Side-chain replacements in a minibinder against Athe_0977

The target was the UPF0102 protein Athe_0977 from Caldicellulosiruptor bescii, and the binder was a 79-residue miniprotein. All structures and outcomes below are predictions from a structural model, plausible but untested by experiment.

Target sequence: MNLKQVGRFGENLAVDFLIKHGYEILRTNFRCRLGEIDIIAKEDKTIVFVEVKTRKSLKFGLPSESVNFKKQLHIKKVAEYFIAYHLSQDKYLYRFDVVEIFIDGKNNVTKINLIKDAF

Starting binder: MTVVVYRVGDILYVSVDGREPVPVYDLRRRRPLDPELLRFAARVFGFRSVRDLAAYVGALPSGAALEVNILTRREARNQ

A model of the two together, with the target as the first chain:
């Protein structure tokens, strides 16, 4: 799998995983001139902006990699745009989640972390 | 919550939140050993069926594991 195939594979897996965990998918790959968000979903009355990260798993127990601060700011700006222009007048709670997908050297998924309220 | 499905020989085991592992499936006989826990694990990992979970983990090397963690930010930092 090349880099684009790995990223698309990880995003598709994250969508299926989130649905099984009670998330309703609203948009995938949302883009505006401020940036992009991988998945926008809803869990109950909370709008959830989800970043998907796919990593090679070299050993069990590797530390989770956080989304760097600059990326967090970009995601928050895109989320503010989405709220202002794509959600109507209802008031929602908002949250930022991360889905980490670990794959081995043969591209088998070995671990999935769902980190709620990650930033 | 942490759920781990792993393979030891021809038997799949499930551990929830670090509890004692429970044998759930016999790969050689293709027979569930704990159908309810096996179904729970399949749902947590997002498989459509227990058969798909068993096929996936059974294709991994013996000793391999498939793990899901559902965490808060604080819990994630502790791992």
């Amino acid at each position: 799998m090349n880099l684009k195939q790995v990223g698309r594979f990880g995003e598709n897996l994250a969508v299926d995983f989130l649905i099984k965990h009670g998330y309703e998918i609203l948009r995938t790959n949302f883009r505006c001139r401020l940036g992009e968000i991988d998945i926008i979903a809803k869990e109950d009355k909370t709008i959830v902006f989800v970043e998907v990260k796919t990593r090679k798993s070299l050993k069990f127990g590797l530390p989770s990699e956080s989304v760097n601060f600059k990326k967090q700011l970009h995601i928050k700006k895109v989320a503010e745009y989405f709220i202002a222009y794509h959600l109507s007048q209802d008031k929602y709670l908002y949250r930022f989640d991360v889905v980490e997908i670990f794959i081995d050297g043969k591209n088998n998924v070995t671990k999935i972390n769902l980190i709620k309220d990650a930033f | 919550m942490t759920v781990v499905v792993y393979r030891v020989g021809d038997i799949l085991y499930v551990s929830v939140d670090g509890r004692e592992p429970v044998p759930v499936y016999d790969l050689r006989r293709r027979r569930p050993l704990d159908p309810e826990l096996l179904r729970f694990a399949a749902r947590v990992f997002g498989f459509r069926s227990v058969r798909d979970l068993a096929a996936y983990v059974g294709a991994l090397p013996s000793g391999a594991a498939l793990e899901v963690n559902i965490l808060t930010r604080r819990e994630a930092r502790n791992q």

The target site comprised a helix bearing F17, K20 and H21, and a strand from T110 to K116 with its flanking loops. The binder's fifth strand paired with that strand through backbone hydrogen bonds from E67, N69 and L71. Each variant was made from the running best, initially the starting binder, and every replacement refers to the binder.

(1) The predicted effect of G46R+N69Q on binding was a large reduction. Loop residue G46 had grazed target K20, while N69 had hydrogen-bonded to target N113 and the backbone of I112 and L114. The variant could not be placed reliably on the target, so the role of each longer side chain was unclear.

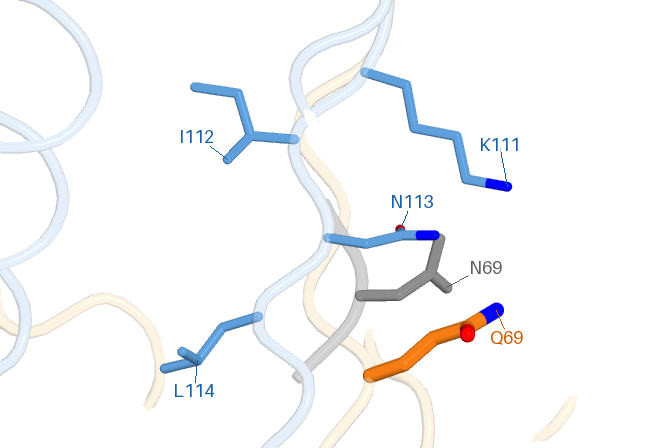
N69Q beside target K111 to L114, with the old side chain gray, the new one orange and target residues blue. Only one of the repeated predictions is pictured each time, with dashes for its possible hydrogen bonds; the text follows the consensus of the predictions, so the two can differ.

(2) F45N+R73E seemed, in the model, strongly unfavorable to binding. F45, in the first helix, had brushed target F17, and R73, in the third, had rested against target A118. No dependable complex emerged, and either the lost aromatic ring or the reversed charge could have contributed.

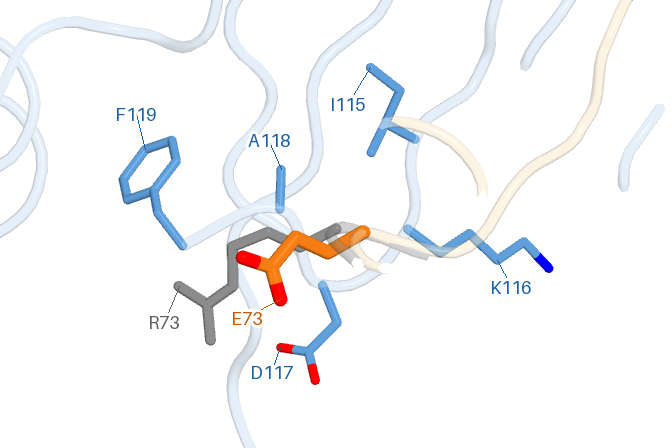
R73E beside target I115 to F119.

(3) When D34N was introduced, the computed verdict for binding was essentially no change. This loop position made no lasting target contact with either side chain, so its charge probably mattered little. The replacement was not retained.

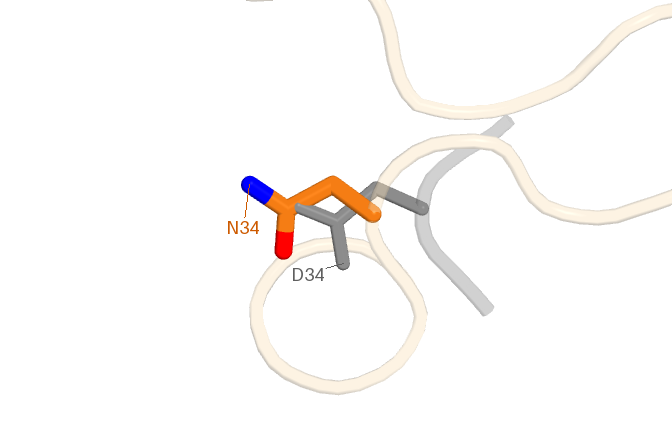
D34N, with no target residue near enough to be drawn.

(4) The predicted change in binding for L60F+E67Q was a decrease. Loop position 60 still lay against target N108, and position 67 kept its backbone bonds to target T110 and I112 and its contact with K111. These unchanged contacts did not explain the decline.

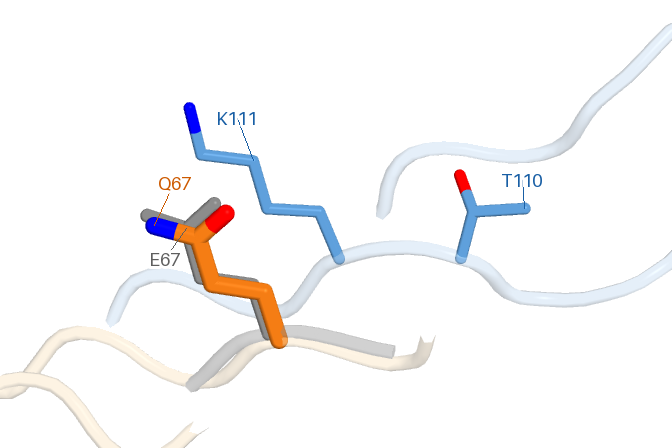
E67Q beside target T110 and K111.

(5) Set against the running best, A65L+E67V was far inferior in modelled binding. Both positions lay in the pairing strand, where A65 had skimmed target T110 and E67 had leaned on target K111. Nonpolar replacements may have suited these polar neighbors poorly, but no reliable arrangement was obtained to show this.

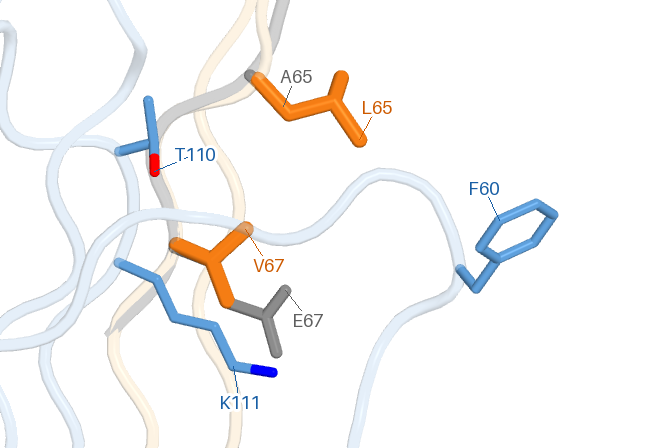
A65L+E67V beside target F60, T110 and K111.

(6) The expected effect of E67A+I70A on binding was a large reduction. Alanine shortened the side chains that had met target K111 (E67) and target H21 and L114 (I70), and the binder's placement became uncertain. Strand pairing probably needed support from at least one of them.

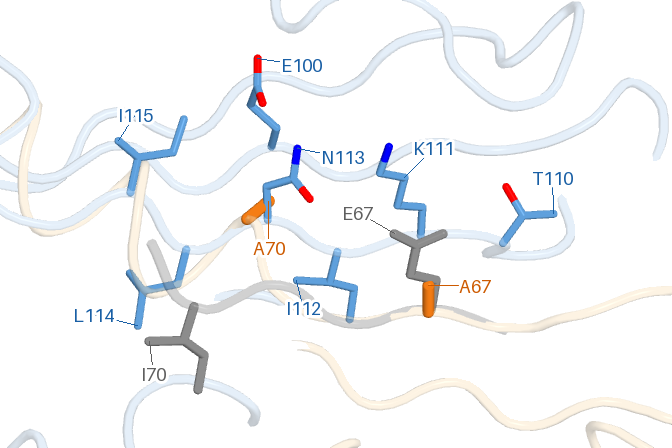
E67A+I70A, overlaid on the running best's pose, beside target E100 and T110 to I115.

(7) In the running best, M1G+A76L appeared unfavorable to predicted binding. Position 1 had no steady target contact before or after. In the third helix, L76 touched target I115 as alanine had, and binder I70 gained contact with target F17. The contacts offered no clear reason for the loss.

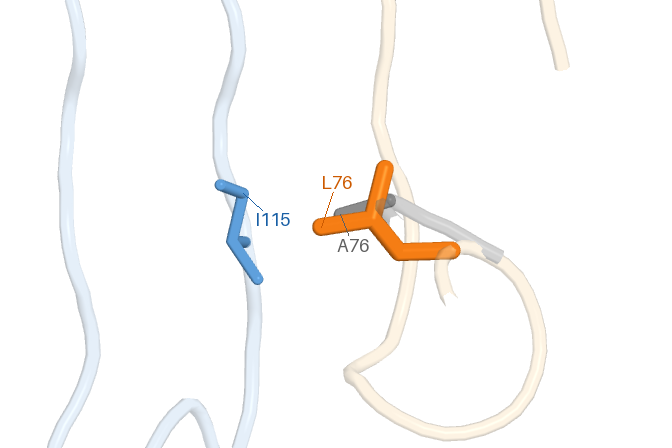
A76L beside target I115.

(8) With R73V, the computed verdict for binding was severe impairment. Arginine had lain against target A118, whereas valine left no well-defined complex. A short, branched side chain may have lacked the reach or charge needed near the target loop containing D117, or may have destabilized the binder's helix.

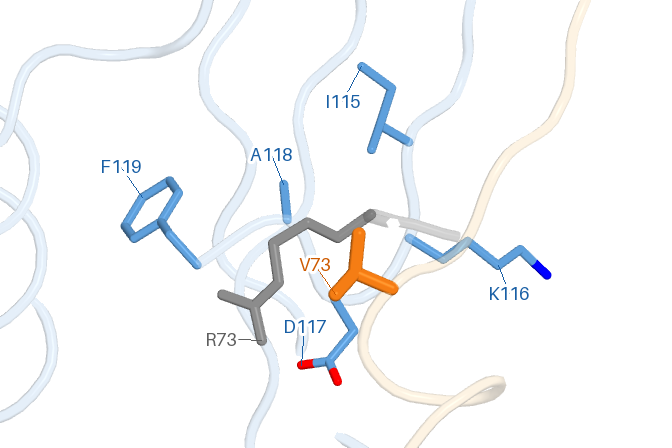
R73V, overlaid on the running best's pose, beside target I115 to F119.

(9) For L60S+L66T, the modelled change in binding was a large decrease. L60 had covered target N108, and L66 had covered target V109 and T110. The smaller, polar side chains gave no trustworthy docking, perhaps because this end of the strand needed nonpolar packing.

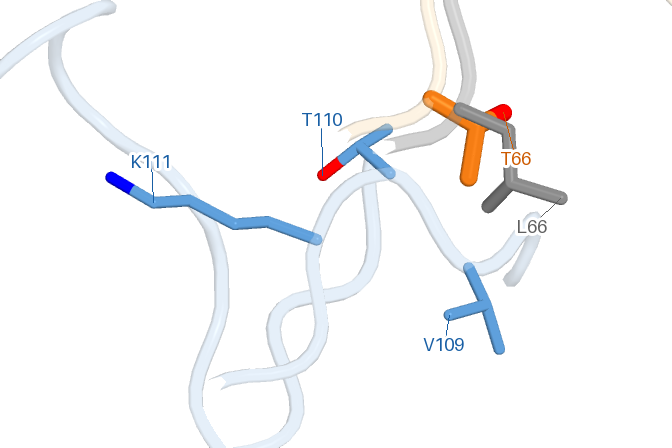
L66T beside target V109, T110 and K111.

(10) Compared with the running best, G46Y+N69Q was inferior in predicted binding. Y46 spread across target L13, D16, F17, K20 and I112. Q69 kept its backbone pairing but hydrogen-bonded to target K111 instead of N113. Binder F47 gained a backbone hydrogen bond to target K20 and binder E67 a salt bridge to target K111, while binder A76 lost target I115. The added contacts thus brought no net benefit, although tyrosine fared better than arginine had alongside N69Q.

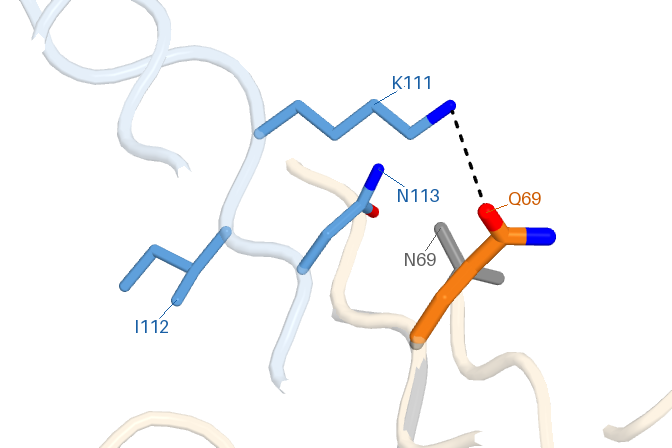
N69Q beside target K111, I112 and N113.

(11) The predicted effect of F45A on binding was an improvement. Phenylalanine had only brushed target F17. Alanine lightly touched target F17 and I112, and binder I70 now settled against F17. Removing the ring may have let neighboring side chains fit the target helix better. F45A was carried forward.

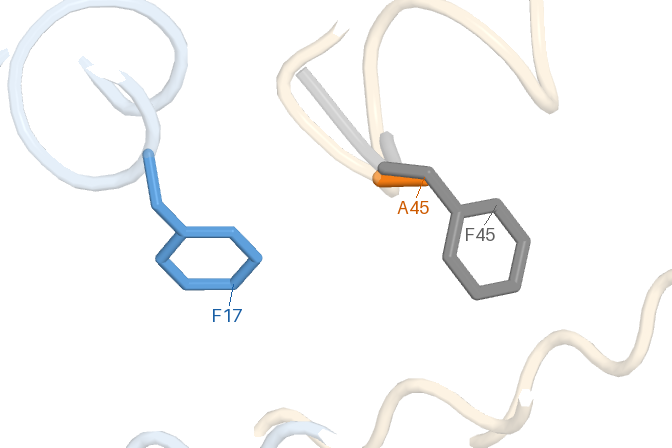
F45A beside target F17.

(12) Placed in the new running best, G46A seemed strongly favorable to modelled binding. Glycine had only skimmed target D16, F17 and K20, whereas alanine sat against F17 and K20. Its methyl group probably filled a small gap and may also have stiffened the loop. G46A was retained alongside F45A.

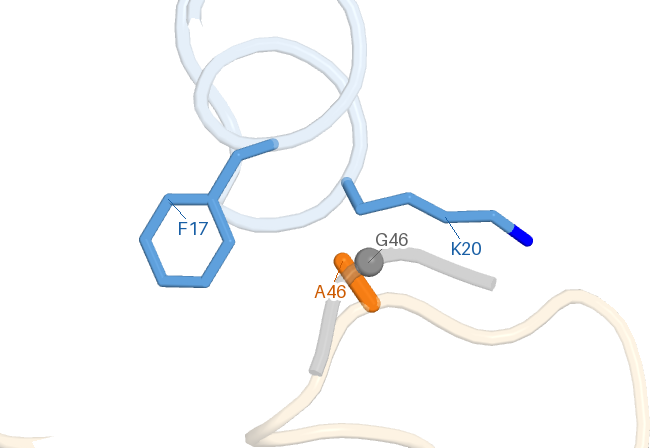
G46A beside target F17 and K20.

(13) When A45V was introduced, the predicted verdict for binding was severe impairment. Both residues made only glancing contact with target F17, so contacts alone did not explain the result. Valine's extra bulk or its weaker preference for helices may have been responsible.

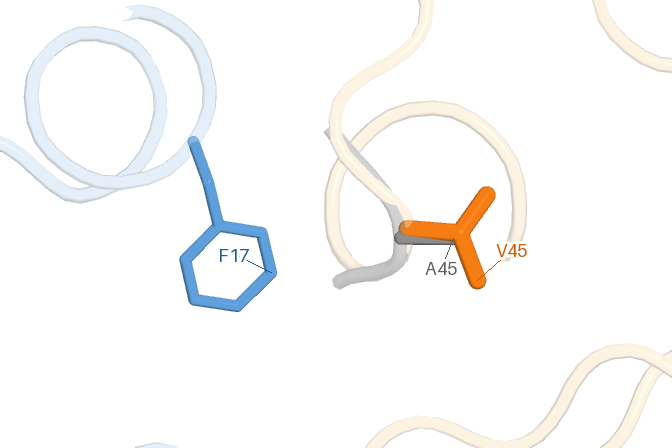
A45V beside target F17.

(14) The computed change in binding for A45L+V68T was a large decrease. A45 had grazed target F17, and strand residue V68 had pressed against it. No credible complex resulted. Crowding at 45 would fit the earlier results, but a hydroxyl at 68 beside the aromatic ring could also have been costly.

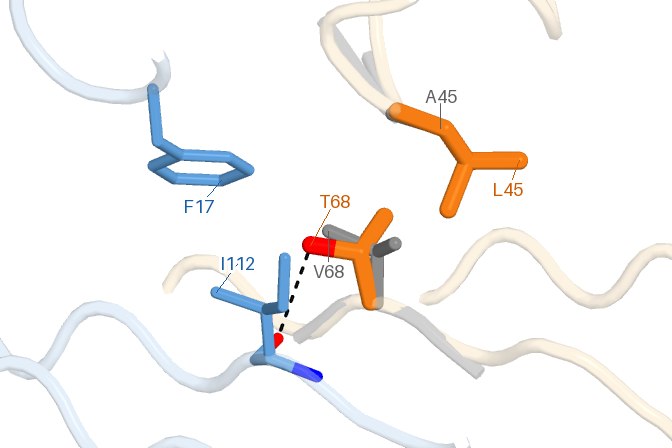
A45L+V68T beside target F17 and I112.

(15) Set against the running best, A46G+L66I was far inferior in expected binding. Position 46 now scarcely reached target F17 and K20, and the packing of L66 against target V109 and T110 gave way to faint contacts with these and I112. The return to glycine undid an earlier gain, leaving isoleucine's own effect unresolved.

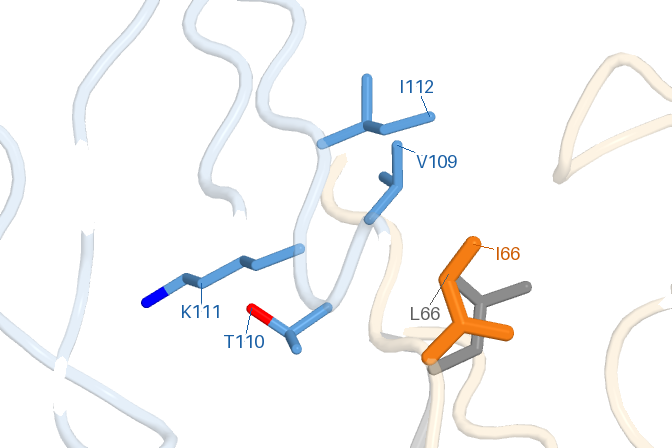
L66I beside target V109 to I112.

(16) The modelled effect of Y6R+R48D on binding was an improvement. Loop residue R48 had lain marginally against the like-charged target K20, whereas D48 formed a salt bridge with it. Position 6, in the first strand, made no persistent target contact either way, and binder I70 lost contact with target L114. Charge pairing was the likelier cause, although neither replacement was tested alone. Both were retained.

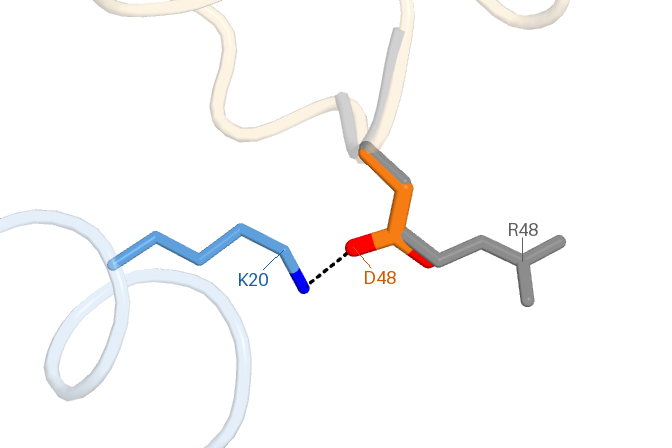
R48D beside target K20.

The best design overall carried Y6R+F45A+G46A+R48D. Its predicted binding was far better than that of the starting binder, and its interface was modelled with confidence.

Final binder: MTVVVRRVGDILYVSVDGREPVPVYDLRRRRPLDPELLRFAARVAAFDSVRDLAAYVGALPSGAALEVNILTRREARNQ

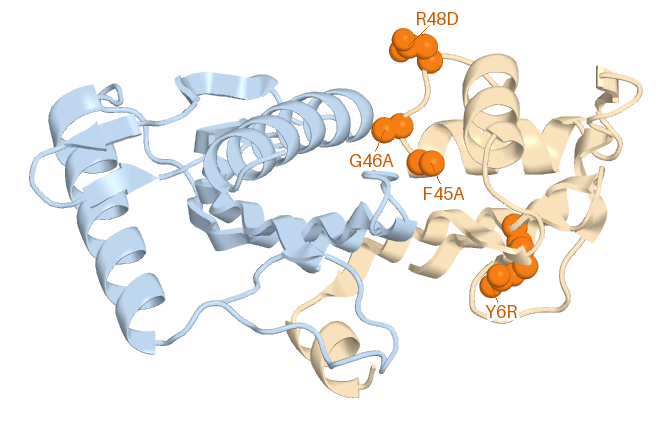
The whole final complex, with the target pale blue, the binder pale orange and side chains that differ from the start as orange spheres.

The predictions favored a binder that paired with the target strand through the backbone of E67, N69 and L71. Nonpolar side chains flanked this pairing: L60 on target N108, L66 on V109 and T110, V68 on F17, and I70 on H21. Facing the target helix, the model preferred alanine at both 45 and 46 and, less certainly, an acidic residue at 48 opposite target K20. At the other end, it favored keeping the long, basic R73 against target A118.

The clearest choices to avoid were valine at 45 or 73, phenylalanine at 45 and glycine at 46. Variants that altered the pairing strand or enlarged A76 also lowered predicted binding, although each carried two replacements and so could not establish the cost of either alone.